# Shaping a minibinder for a potassium channel RCK domain

A leucine on a β-strand sits at the heart of this site, where the starting binder's helix and strand both meet the target. That target is the RCK N-terminal domain of mouse potassium channel subfamily U member 1. All structures and binding outcomes here are computed predictions, with no measurements behind them.

Target sequence: QNHIVVCVFGDAQCTLVGLRNFVMPLRASNYTRQELKDIVFIGSLEYFQREWRFLRNFPKIHIMPGSALYMGDLIAVNVEQCSMCVILATPYKALSSQILVDTEAIMATLNIQSLRITSPTPGSSKSEVKPSSAFDSKERKQRYKQIPILTELKNPSNIHFIEQMGGLDGML

Starting binder, 63 residues: MERRPPFWANQLEEELKAIFRELIRRFPNPADRLRAWAAVMAELGDRPVTVIVVGDDVTVTVN

Modelled complex:
């Protein structure tokens, strides 16, 4: 679908992330509507209700109530066919631990890395070429590529968890 | 034993790291950080990399 998936871990009580500042540059007036990629936000409905008055005026914005911590929700937003996945740092909440502040972002990143579009399969249309697209079977190889990921963390020490978990076989 | 990235990956990682660090430096106000992410996304395109940003520190890893 070539959309952008944005994982947001804010809730009803956190500081607003300011998603308008993310969307506005991607909706610059010099883009035609055909050039715009759909943006799918996944996260707490209560959080998105707090930002919706700023977001609703932009085209091709979609809200999926759910969480990137659950593989079913990632599949529901079709993250496997997205052009990019962005994981925003979890906003600070009252009483939240600074040491654990990035747990959600780390787990979401690892979940999405595990999807890698190494899932199957030409099997469902294995010998069938999708010829109608000018982006033919060569573009199909992107279904086997890893999803481009941008992850924001709050604590520099937590970078190690993503590198370590992703490169565990390198630790021998 | 480490997975070996494609040979172009080292050049890409260093180039992207430098670009992303510069973009982030242009937005020192935390309220503007999401604008930096939009710029980073535009530069990242469909490259199979993971970019991790913490403050002004950037790590780029080929997936």
């Amino acid at each position: 679908q070539n959309h952008i998936v944005v994982c947001v871990f804010g809730d009803a009580q956190c500081t607003l992330v300011g998603l308008r500042n993310f969307v506005m540059p991607l909706r610059a007036s010099n883009y035609t509507r055909q050039e715009l990629k759909d943006i799918v936000f996944i996260g707490s409905l209560e959080y998105f209700q707090r930002e919706w008055r700023f977001l609703r005026n932009f085209p091709k914005i979609h809200i999926m109530p759910g969480s990137a911590l659950y593989m079913g929700d990632l599949i529901a937003v079709n993250v496997e066919q997205c052009s990019m996945c962005v994981i925003l740092a979890t906003p600070y909440k009252a009483l939240s631990s600074q040491i654990l502040v990035d747990t959600e972002a780390i787990m979401a990143t690892l979940n999405i890395q595990s999807l890698r579009i190494t899932s199957p399969t030409p099997g469902s249309s294995k010998s069938e070429v999708k010829p109608s697209s000018a982006f033919d079977s060569k573009e199909r190889k992107q279904r086997y590529k890893q999803i481009p990921i941008l992850t924001e963390l709050k604590n520099p020490s937590n970078i190690h968890f993503i590198e370590q978990m992703g490169g565990l076989d390198g630790m021998l | 034993m480490e997975r070996r990235p494609p040979f172009w990956a080292n050049q890409l990682e260093e180039e992207l790291k430098a670009i992303f660090r510069e973009l982030i430096r242009r937005f020192p106000n935390p309220a503007d950080r999401l604008r930096a992410w939009a710029a980073v996304m535009a530069e990242l395109g469909d490259r199979p990399v993971t970019v991790i940003v913490v403050g002004d520190d950037v790590t780029v890893t080929v997936n």

The leucine is target L150. The binder's first strand pairs with its strand, V49, V51 and V53 making backbone hydrogen bonds to target I149, T151 and L153. The binder's second helix covers target N21 and a hydrophobic patch that includes F22, P25, L26 and M84. This design is the first running best.

## Variant 1

If M1F and V54K were made, would binding suffer?

Result: Yes, predicted binding suffers greatly. Binder M1, in a loop, has no stable contact, while V54, on the first strand, nestles against target L153, P156 and I159. The variant cannot be placed reliably. A long, charged lysine plausibly suits that nonpolar spot poorly, though the edits are not separated.

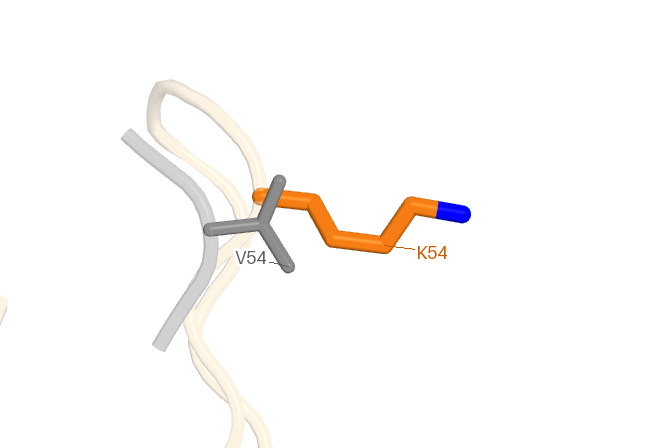
V54K, with the old binder overlaid on the new pose, the old side chain gray and the new orange; target residues, blue in close-ups, are too distant to draw. Each close-up shows one of several predicted models, with close polar atoms joined by dashes; a bond that most other predictions lack is treated as absent in the text.

## Variant 2

Might the R35M, P48N variant bind more poorly?

Result: No; binding should be similar, and neither edit is kept. On the second helix, methionine retains arginine's contact with target N21 and adds M24 and P25. In the binder's loop, N48 leans more fully on target Q146. Other helix contacts are lost, perhaps offsetting these gains.

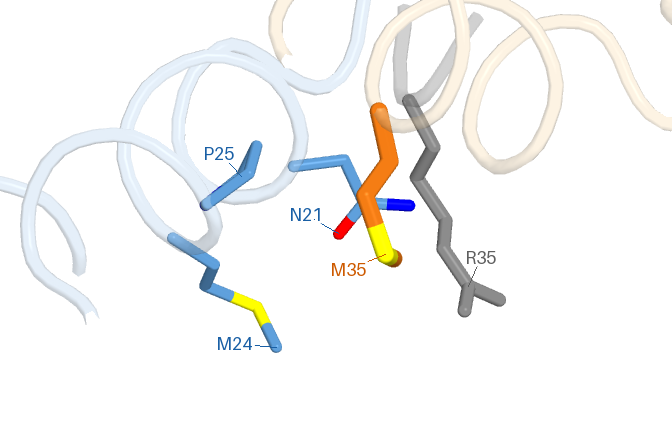
R35M with target N21, M24 and P25.

## Variant 3

How do I24R, A31E, W37Y and P48G together affect the binder?

Result: The variant probably matches the running best, which stays. Binder position 24, on the first helix, remains off the interface, and loop position 48 still only grazes target Q146. On the second helix, E31 loses the backbone hydrogen bond to target N21, while Y37 keeps target L150 but gives up F22 and E152. The binder shifts, apparently absorbing these changes.

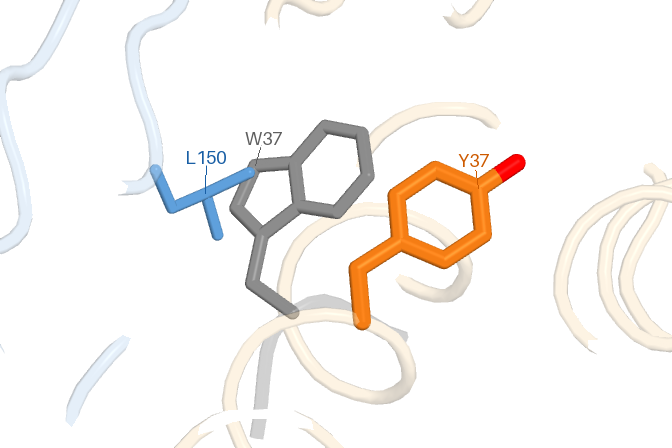
W37Y with target L150, the old binder overlaid on the new pose.

## Variant 4

Is binding diminished in the T59L variant?

Result: Yes, it is predicted to be greatly diminished. Binder T59, on the second strand, only brushes target I159 and E163, and with leucine no dependable pose emerges. Threonine generally favors strands more than leucine does, but the contacts do not explain so large a loss.

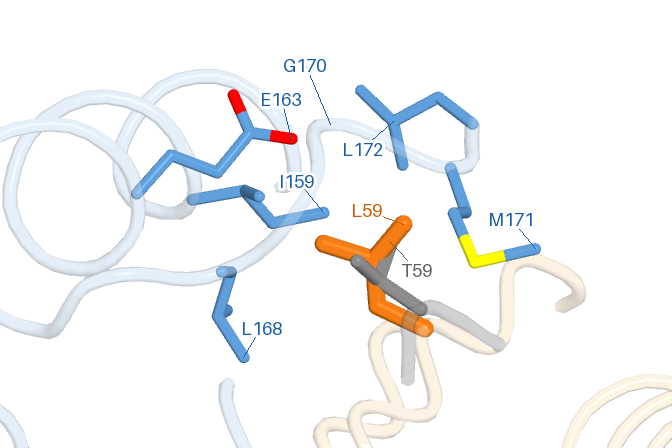
T59L with nearby target residues, including I159, E163 and L168.

## Variant 5

Is binding lower or higher after V51I?

Result: Lower, by prediction. Binder V51 sits mid-strand, hydrogen-bonded to the backbone of target I149 and T151 and resting against L150. With isoleucine, the binding arrangement becomes uncertain. There may be no room here for even one extra carbon.

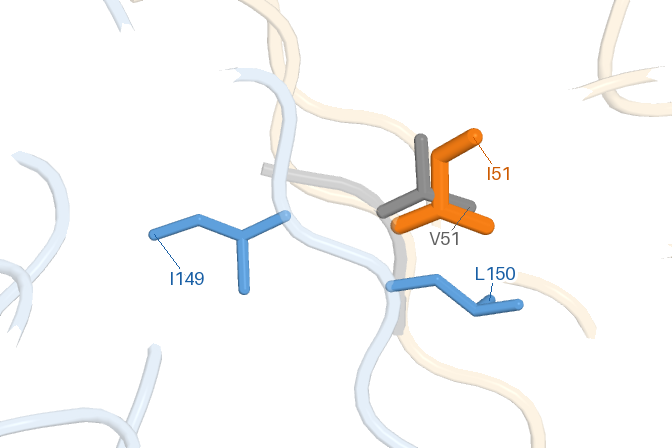
V51I with target I149 and L150.

## Variant 6

Claim: the A38M variant binds better than the running best. Agree or disagree?

Result: Disagree; it is predicted to bind worse. Binder A38 faces target P25 and L26 from the second helix, and the methionine variant has no trustworthy pose. Alanine probably lets the helix lie closer than a long side chain allows.

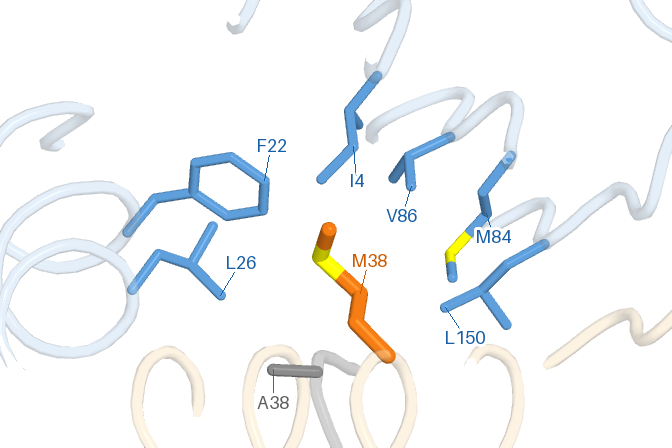
A38M with target residues including F22, L26, M84 and L150, the old binder overlaid on the new pose.

## Variant 7

If A39R and V54A were made, would binding suffer?

Result: No, predicted binding improves greatly, and this becomes the running best. On the second helix, R39 reaches target P25, where alanine had no lasting contact. On the strand, A54 keeps target L153, P156 and I159 but releases K154 and N155. The binder shifts, its R35 hydrogen-bonding to target N21 and its A38 meeting target F22. A smaller residue at 54 may let it settle better, but neither edit can be credited alone.

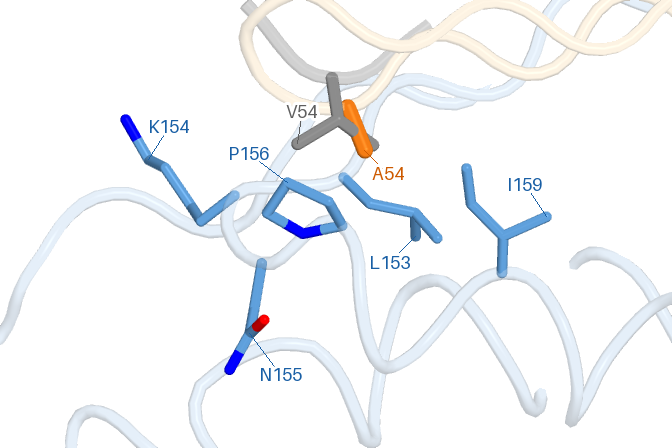
V54A with target L153, K154, N155, P156 and I159.

## Variant 8

Might the A38M, M41F variant bind more poorly?

Result: Yes, much poorer binding is expected. In the running best, helix residue A38 lies against target F22, P25 and L26, and its neighbor M41 fits among target M84, P148, I149 and L150. With both enlarged, no convincing pose is found. Crowding is a likely cause, but A38M is already unfavorable alone in variant 6, so the rigid phenylalanine's share is unknown.

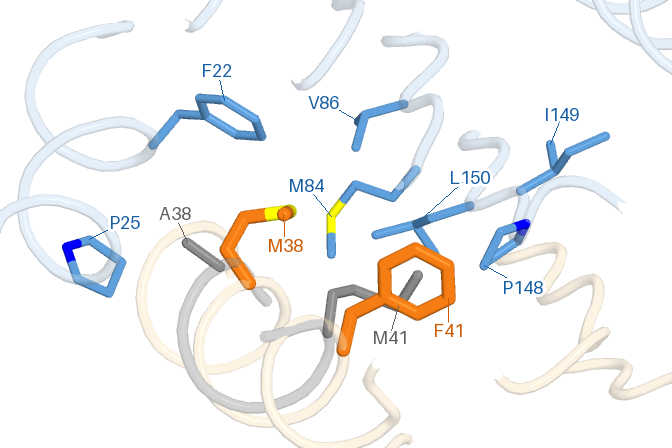
M41F and A38M with target residues including F22, P25, M84 and L150.

## Variant 9

How does A31L compare with the running best?

Result: It is predicted to be about equal and is not kept. Alanine, early in the second helix, skims target N21. Leucine rests on target G18 and N21, with a backbone hydrogen bond to the latter. However, binder L34 and R35 lose interactions with that same asparagine, suggesting an even trade.

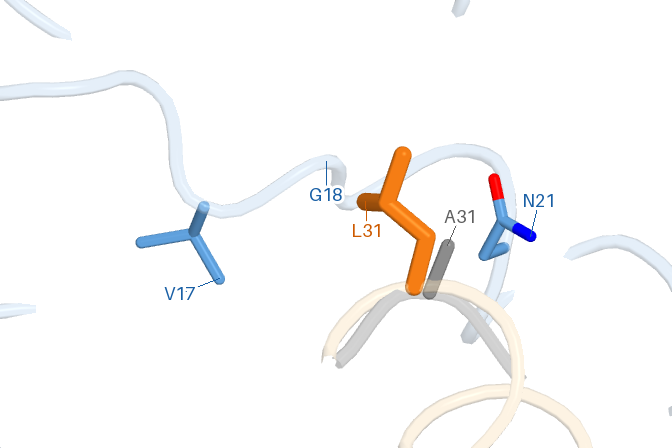
A31L with target V17, G18 and N21.

## Variant 10

Is binding diminished in the G45V, D46E variant?

Result: Yes, computed binding is diminished. Both original loop residues lightly touch target P148. Binder V45 stays peripheral, while E46 forms a salt bridge with target K145. An exposed salt bridge often adds little, and the loop may need glycine's flexibility, though neither edit is tested alone.

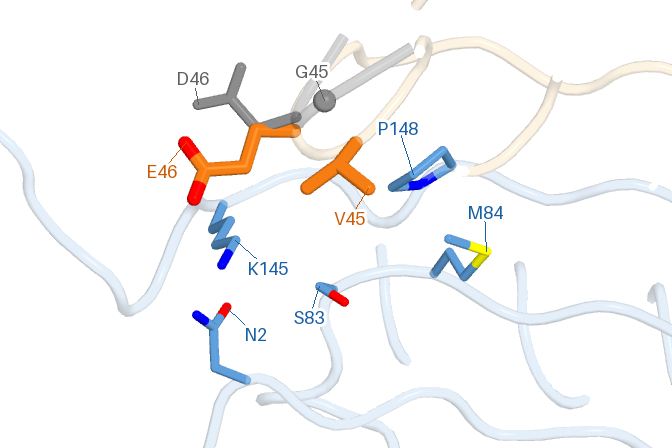
D46E and G45V with target N2, S83, M84, K145 and P148.

## Variant 11

Is binding lower or higher after W37Y alone?

Result: Slightly higher, by prediction, and the edit joins the running best. From the second helix, tryptophan contacts target L150 and E152; tyrosine keeps only L150. The smaller ring seems sufficient to cover that leucine, consistent with its being tolerated in variant 3.

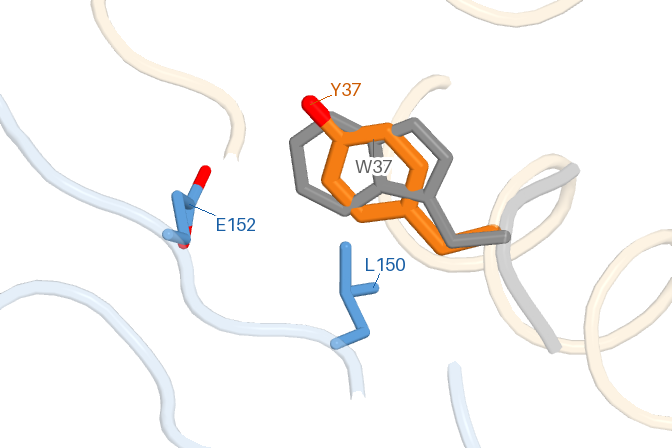
W37Y with target L150 and E152.

## Variant 12

Claim: the L34M, A36L, A42L, T61E variant binds better than the running best. Agree or disagree?

Result: Disagree; modelled binding is far worse. Beforehand, helix residue L34 lies against target V17 and N21, and binder A42 grazes target L26, Y31 and M84. Binder A36, on the same helix, and T61, on the second strand, have no stable contacts. The variant's placement is unreliable, so the loss cannot be traced to one edit.

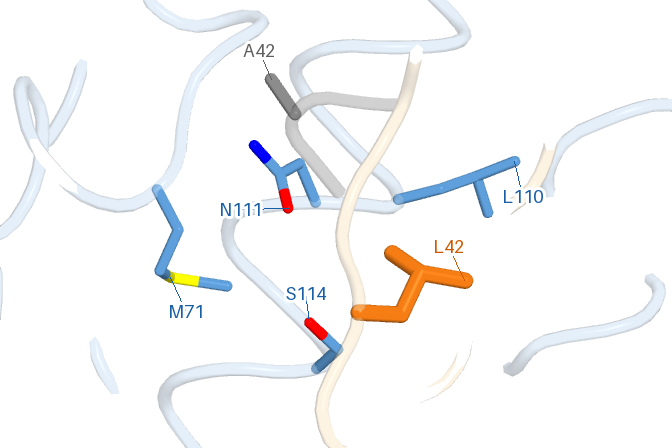
A42L with target M71, L110, N111 and S114, the old binder overlaid on the new pose.

## Variant 13

If I19E, D32Q, A42L and T59L were made, would binding suffer?

Result: No, predicted binding improves, and all four edits are carried forward. Binder E19, on the first helix, stays off the interface, and Q32, on the second, just reaches target N21. Binder L42 now presses on target P25 and L26, and binder L59 on target I159 and E163.

Both leucines turn glancing contacts into fuller packing, which may explain the gain. Yet T59L alone fares badly in the starting design, and A42L belongs to the unfavorable variant 12, so any benefit seems to depend on the surrounding sequence.

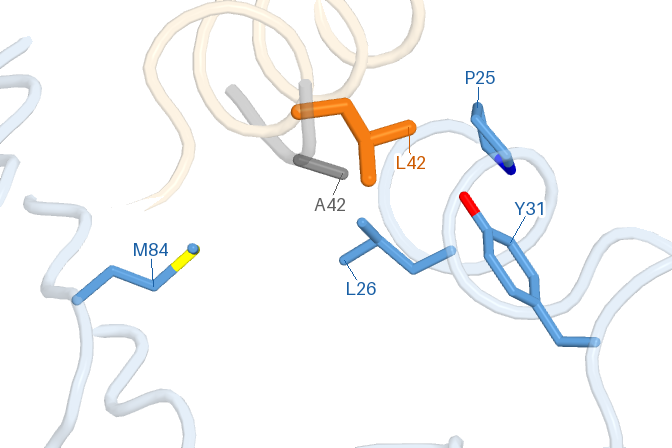
A42L with target P25, L26, Y31 and M84.

## Variant 14

Might the P30S variant bind more poorly?

Result: Yes, poorer binding is expected, so proline stays. Neither residue makes a lasting target contact. Proline may steady the start of the binder's second helix; with serine, nearby L34 exchanges target L19 for G18 and L88, suggesting an indirect effect.

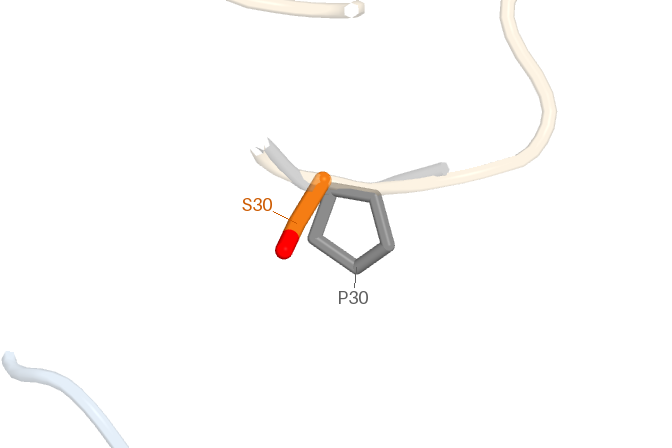
P30S, with no target residue near enough to draw.

## What this target wants

The overall best is variant 13, predicted to bind far better than the start. It carries I19E, D32Q, W37Y, A39R, A42L, V54A and T59L.

Final binder: MERRPPFWANQLEEELKAEFRELIRRFPNPAQRLRAYARVMLELGDRPVTVIVAGDDVLVTVN

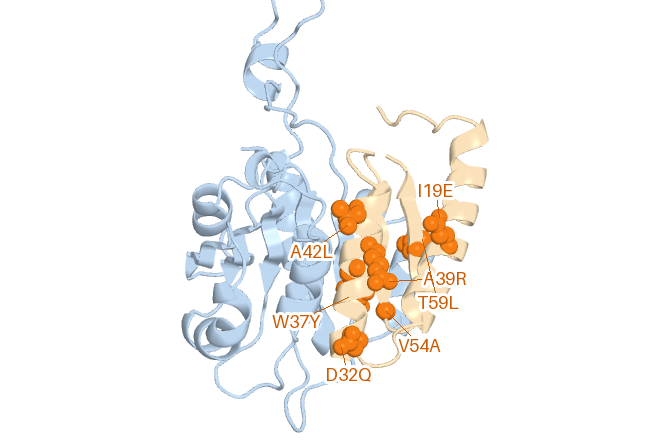
The final complex, with the target pale blue, the binder pale orange and side chains that differ from the start as orange spheres.

The predictions favor a binder strand paired through V49, V51 and V53 with target I149, T151 and L153. Nonpolar side chains at binder 52, 54 and 59 gather around target I159, with a small one at 54.

On the helix, they favor hydrophobic L34, M41 and L42 around a small A38, covering target F22, P25, L26 and M84. Binder A31 and R35 hold target N21 through backbone hydrogen bonds. An aromatic residue at 37 covers target L150, and in the final model its tyrosine also hydrogen-bonds to target E152.

The predictions disfavor methionine at binder 38, isoleucine at 51 and serine at 30. Lysine at 54, phenylalanine at 41 and valine at 45 are suspect, though each appears only alongside another edit. Leucines at 42 and 59 are supported only in the final combination.